Client: The target is a STAS domain-containing protein from Alphaproteobacteria, possibly just one domain of it: MTVRLVDGVTIVLEGQCEIDDADPLLRHLLAAPHATVDWRLCQGAHTAIIQILLASKAVVHGLPDSIFLQRNVAPLVKKAQD

My starting antibody Fv is: VH: EVQLVESGGGLVQPGGSLRLSCAASGFTLSDYIMHWVRQAPGKGLEWVGWIRERSGRTDYADSVKGRFTISADTSKNTAYLQMNSLRAEDTAVYYCARPSFDSDYWGQGTLVTVSS VL: DIQMTQSPSSLSASVGDRVTITCRASQDIDFGLAWYQQKPGKAPKLLIYSGDHLQSGVPSRFSGSGSGTDFTLTISSLQPEDFATYYCQQDYNNRLTFGQGTKVEIK

Where do they meet?

Consultant: The site spans target strand residues R4, V6, V9, T10, T36 and D38, loop residues including D7, E14, R40, L41, H61 to L63 and D65, and a helix bearing K78 and Q81. Numbering is sequential along each chain, and I label antibody residues heavy or light; all others are the target's. Every structure and binding outcome here is computed, not measured. Each design is compared with the best so far, the reference.

Client: Light N94 rests against R40 and hydrogen-bonds to its backbone. What's N94P likely to do to binding?

Consultant: Likely diminish it greatly. The design has no reliable pose, so contacts can't explain it, but proline may force an unsuitable bend on CDR-L3.

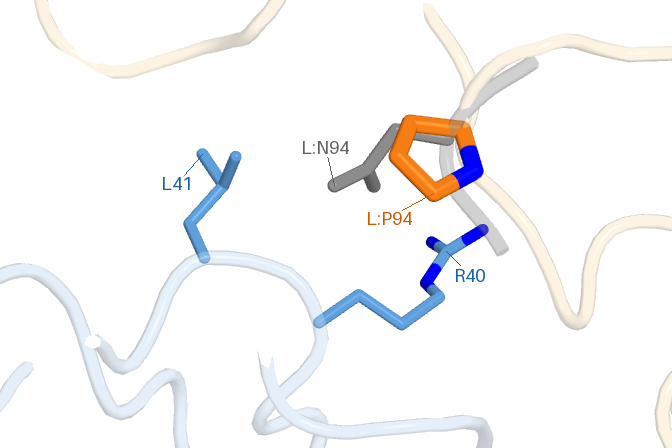
Light N94P laid onto the reference's pose near R40 and L41, with the old side chain gray, the new one orange and target residues blue. Throughout, dashed lines are the polar contacts of just the one model drawn; a bond that most other predictions lack is treated as absent in the text.

Client: Heavy D102, in CDR-H3, hydrogen-bonds to T10. How does D102R affect recognition?

Consultant: Predicted recognition improves. Arginine lies against V9, though light N94 stops packing on R40. Its long side chain probably covers strand surface that aspartate can't reach. This becomes the reference.

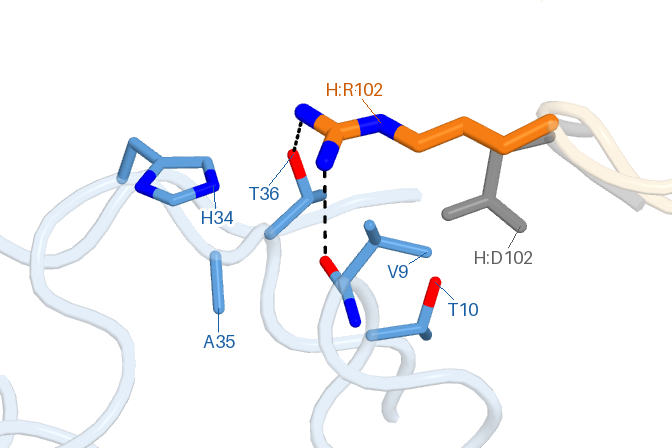
Heavy D102R with target V9, T10 and H34 to T36.

Client: Heavy Y32, in CDR-H1, leans on V6. Would you expect Y32T to destabilise the complex?

Consultant: No, stability likely stays the same. Threonine makes no lasting contact, suggesting the ring contributes little. Tyrosine stays.

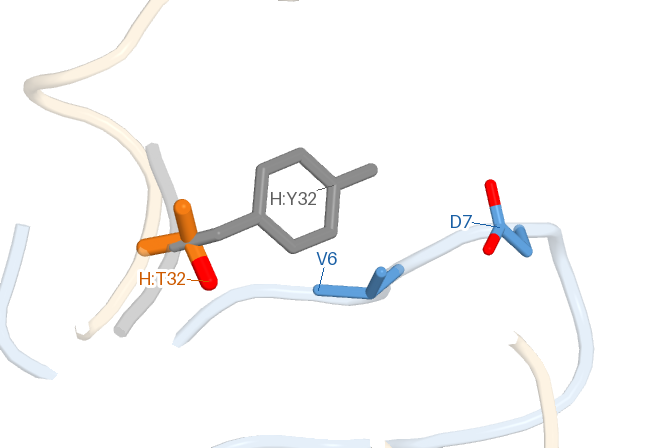
Heavy Y32T with target V6 and D7.

Client: Light N93 only grazes R40. Before I order N93T, does it hurt binding?

Consultant: No, it's predicted to help. Threonine packs against L63, plausibly because its methyl group suits a hydrophobic neighbour. Light N94 also regains its packing on R40 while losing the hydrogen bond. We keep N93T.

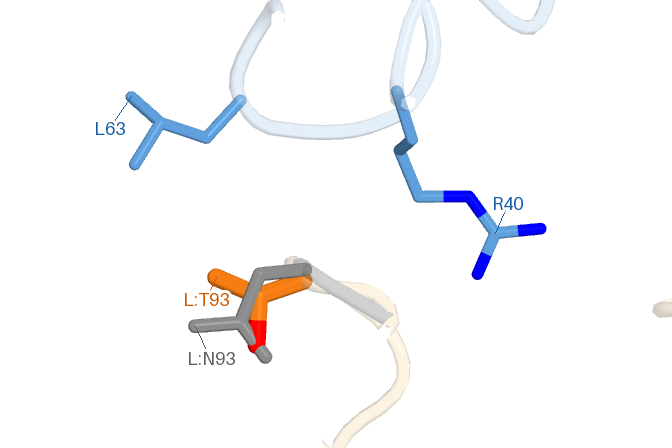
Light N93T with target R40 and L63.

Client: Heavy R57, in CDR-H2, forms a salt bridge with D65 and a hydrogen bond to the L41 backbone. Describe the consequence of R57L.

Consultant: Decline, as modelled. Leucine can form neither interaction and finds no replacement, which may be the cost in this reference. Arginine stays.

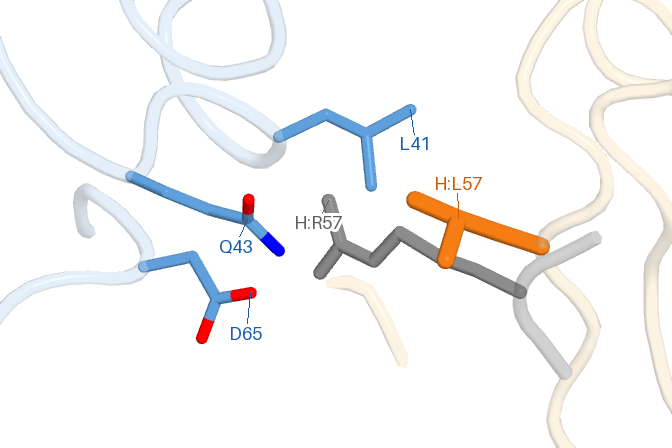
Heavy R57L with target L41, Q43 and D65.

Client: Light G32, in CDR-L1, just brushes H61. What verdict would you give G32M?

Consultant: Very unfavourable; predicted binding drops sharply. Methionine does pack against H61, so the contacts don't explain the loss. Perhaps it's too long for the space. We drop it.

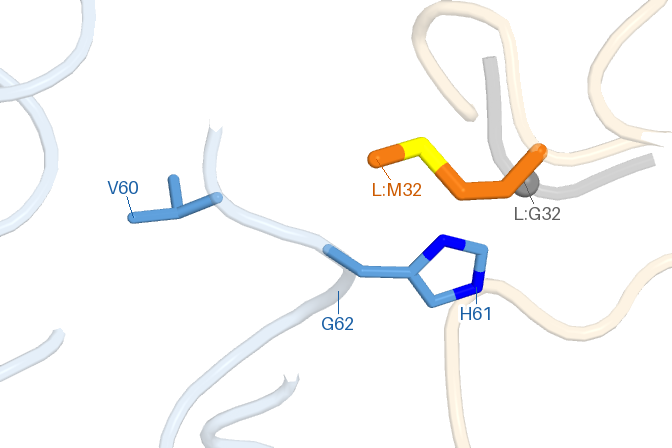
Light G32M with target V60, H61 and G62.

Client: Light N94 now just rests on R40. What's N94L likely to do?

Consultant: Likely enhance binding. Leucine contacts both R40 and L41. The hydrocarbon stretch of that arginine and the neighbouring leucine probably offer a patch better suited to a nonpolar group than an amide. This is the new reference.

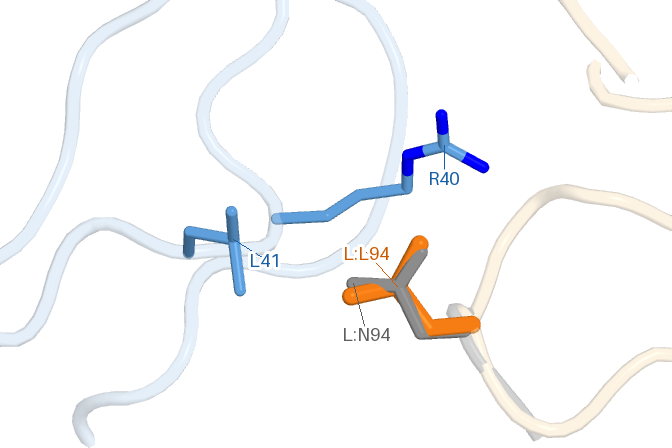
Light N94L with target R40 and L41.

Client: Take heavy R102K with light D91W, T93Q and L94Y. Heavy R102 lies on V9 and now hydrogen-bonds to its backbone and T36. Light D91 bonds to R40 and H61, T93 touches L63, and L94 covers R40 and L41. What happens to recognition?

Consultant: It suffers badly in the prediction. Lysine loses arginine's hydrogen bonds, tryptophan keeps the backbone bonds but loses the other bond to H61, and glutamine hardly reaches L63. Tyrosine's new bonds to D38 and R40 apparently can't compensate. No single mutation can be blamed, and none is kept.

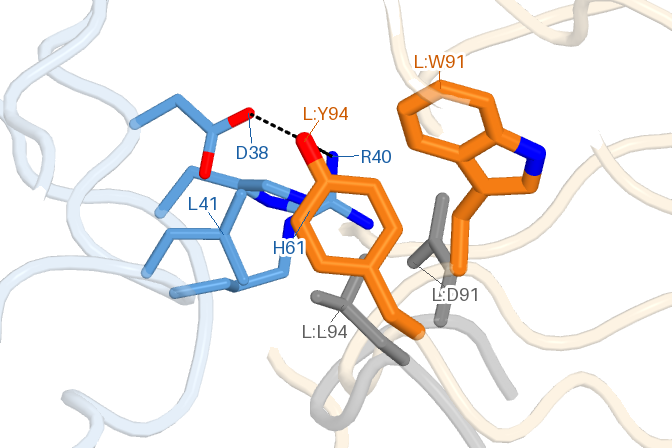
Light L94Y and D91W with target D38, R40, L41 and H61.

Client: Heavy S100 has no consistent target contact. Would S100T destabilise the complex?

Consultant: No, predicted stability is about the same. Threonine doesn't engage the target either, so the reference stands.

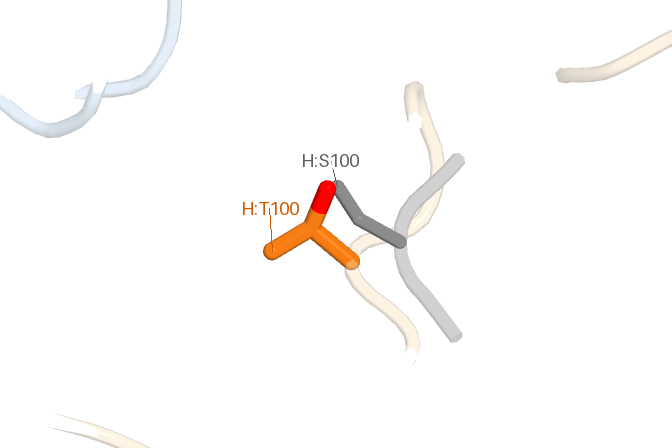
Heavy S100T, with no target residue near enough to draw.

Client: Suppose I order heavy R54A, S100T and F101P with light G32D. Heavy R54 and S100 have no stable contacts, F101 sits on T10, T36, D38 and H61, and light G32 skims H61. Does binding suffer?

Consultant: No, it's expected to improve. Light D32 packs against H61 and hydrogen-bonds to it and the G62 backbone. Heavy P101 keeps phenylalanine's partners, T100 grazes T10, and A54 touches nothing. Heavy R102 adds a bond to the H34 backbone and packing on T36, and light D30 settles against K78. Meanwhile heavy W50 loses its packing on L41, and heavy R57 its bond there.

A short polar residue at light 32 may fit where methionine doesn't, but nothing isolates its contribution. All four mutations enter the reference.

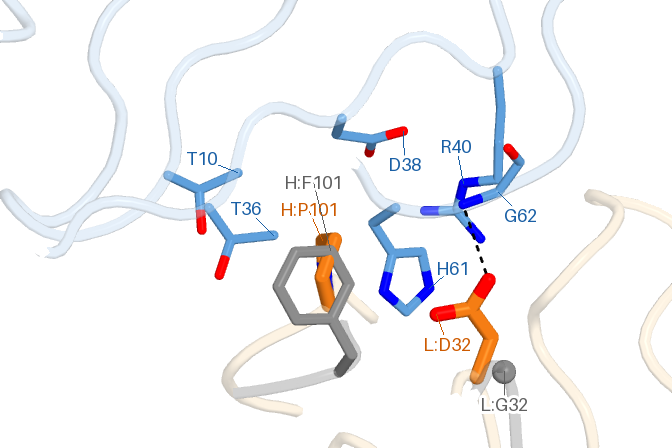
Heavy F101P and light G32D with target T10, T36, D38, R40, H61 and G62.

Client: Heavy E53 makes no lasting target contact. A verdict on E53Q?

Consultant: Neutral, by prediction. Glutamine is equally unengaged, so the charge probably matters little. Glutamate stays.

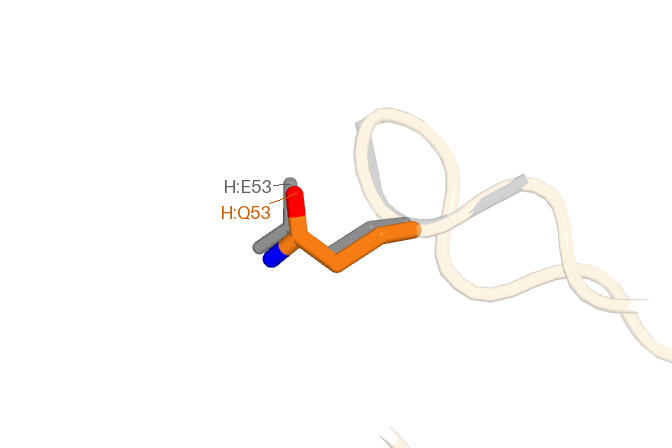
Heavy E53Q, with no target residue near enough to draw.

Client: Heavy Y32 lies on V6 and now hydrogen-bonds to D7. Your verdict on Y32F?

Consultant: Neutral; computed binding is flat. Phenylalanine packs against both without the hydrogen bond, so the hydroxyl seems dispensable. The reference is unchanged.

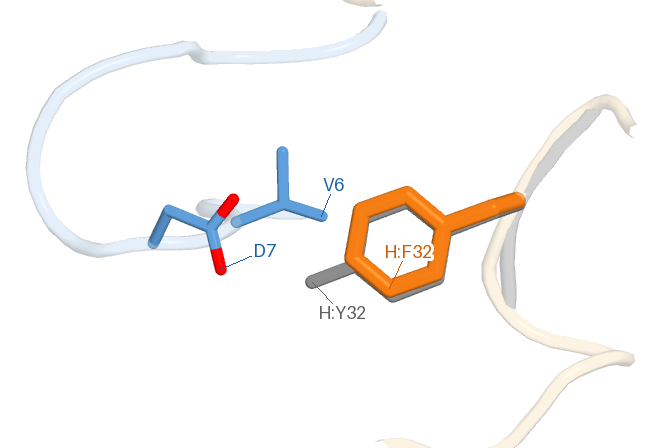
Heavy Y32F with target V6 and D7.

Client: Heavy W50 now has only a glancing contact with L41. What's W50G likely to do to binding?

Consultant: Likely nothing. Glycine makes no contact, while heavy T100 picks up a hydrogen bond to D7. The large ring appears to add little to this interface, though we retain it.

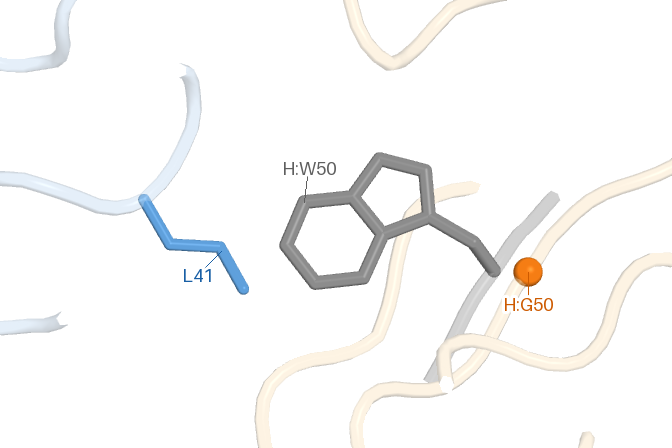
Heavy W50G with target L41.

Client: Heavy R57 still pairs with D65. Can you help me understand the effect of R57N on recognition?

Consultant: Predicted recognition looks essentially the same, although asparagine loses the salt bridge. Unlike the case of R57L, this reference already lacks the bond to L41, so there may be less to lose. A polar replacement might also tolerate solvent better. Arginine stays.

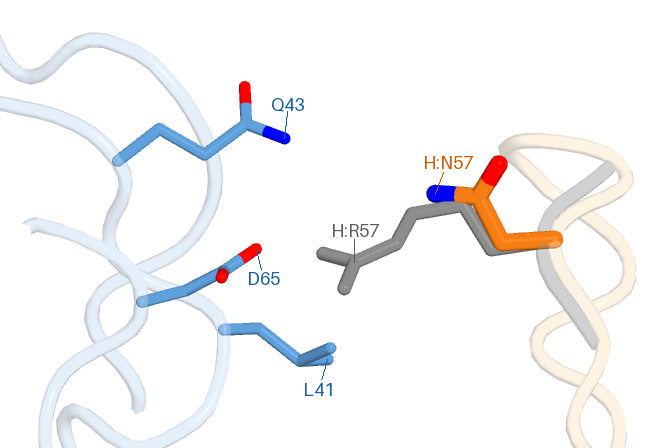
Heavy R57N with target L41, Q43 and D65.

Client: Consider heavy Y32H and S103Y with light D32K and D91Y. Heavy Y32 contacts V6 and D7, and S103 grazes D7. Both light aspartates hold H61, with D32 also bonding to G62 and D91 to R40. Would you expect destabilisation?

Consultant: Yes, likely severe, with no dependable pose to inspect. Replacing both short acids beside H61 with larger residues is a plausible cause, but the heavy mutations could contribute. We discard the set.

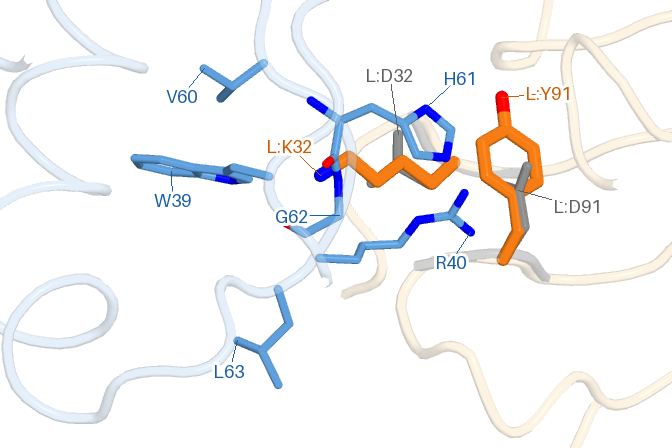
Light D32K and D91Y laid onto the reference's pose, with target W39, R40 and V60 to L63.

Client: What about ordering heavy R52K, P101L and R102N with light T93N? Heavy R52 touches L41 and pairs with E14 near the like-charged R4. P101 covers T10, T36, D38 and H61, R102 grips V9, H34 and T36, and light T93 meets L63. Does that hurt?

Consultant: Yes, predicted binding suffers greatly. Heavy K52 preserves its contacts, but L101 loses D38 and N102 keeps only the V9 packing. Light N93 leaves L63, and light Y92 loses its backbone bond there. Heavy W50 and R57 regain L41, apparently to little avail. The losses at heavy 102 and around L63 fit the earlier results, though their effects can't be separated. The reference holds.

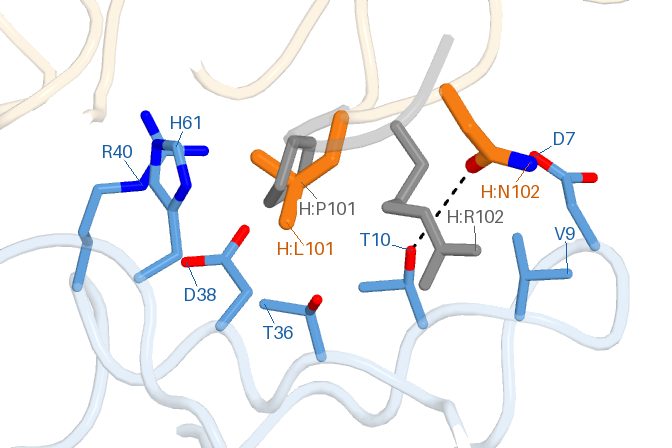
Heavy P101L and R102N with target D7, V9, T10, T36, D38, R40 and H61.

Client: Light F31 scarcely reaches Q81. The consequence of F31W?

Consultant: None, as predicted. Tryptophan packs against Q81 and heavy W50 returns to L41, but these contacts seem too peripheral to matter. Phenylalanine stays.

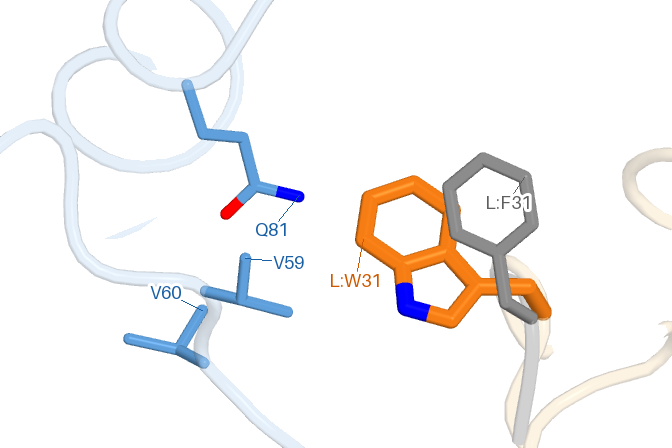
Light F31W with target V59, V60 and Q81.

Client: Which design is best overall?

Consultant: The one carrying heavy R54A, S100T, F101P and D102R with light G32D, N93T and N94L. Its modelled interface is confident, and it's predicted to bind far better than the start: VH: EVQLVESGGGLVQPGGSLRLSCAASGFTLSDYIMHWVRQAPGKGLEWVGWIREASGRTDYADSVKGRFTISADTSKNTAYLQMNSLRAEDTAVYYCARPTPRSDYWGQGTLVTVSS VL: DIQMTQSPSSLSASVGDRVTITCRASQDIDFDLAWYQQKPGKAPKLLIYSGDHLQSGVPSRFSGSGSGTDFTLTISSLQPEDFATYYCQQDYTLRLTFGQGTKVEIK

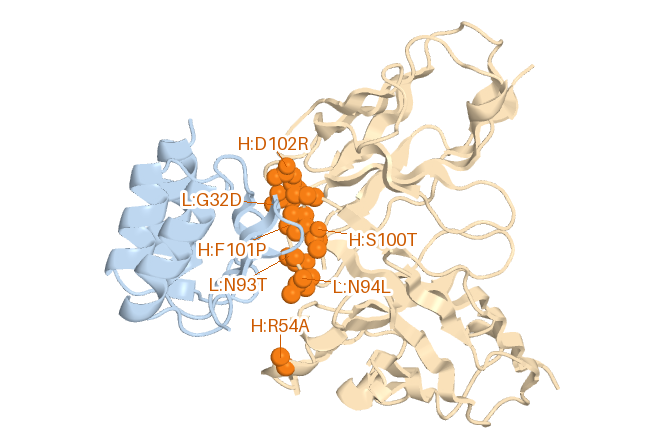
The final complex, with the target pale blue, the binder pale orange and side chains that differ from the start as orange spheres.

Client: So what does this target want from a binder?

Consultant: The predictions favour arginine at heavy 102, reaching across V9, H34 and T36, threonine at light 93 against L63, and leucine at light 94 over R40 and L41. Each has support from a single mutation. They also favour short aspartates at light 32 and 91 around H61, with proline at heavy 101, although that evidence comes from combined mutations.

The best model keeps light Y92's backbone bond to L63 and salt bridges from heavy R52 to E14, heavy R98 to D7 and light D30 to K78, none tested alone. Heavy 32, 50, 53 and 100 and light 31 tolerate the single mutations tried, and heavy 57 accepts asparagine.

The predictions argue against proline at light 94, methionine at light 32 and leucine at heavy 57, and against combinations that put bulky residues beside H61 or give up heavy R102's hydrogen bonds and the packing on L63.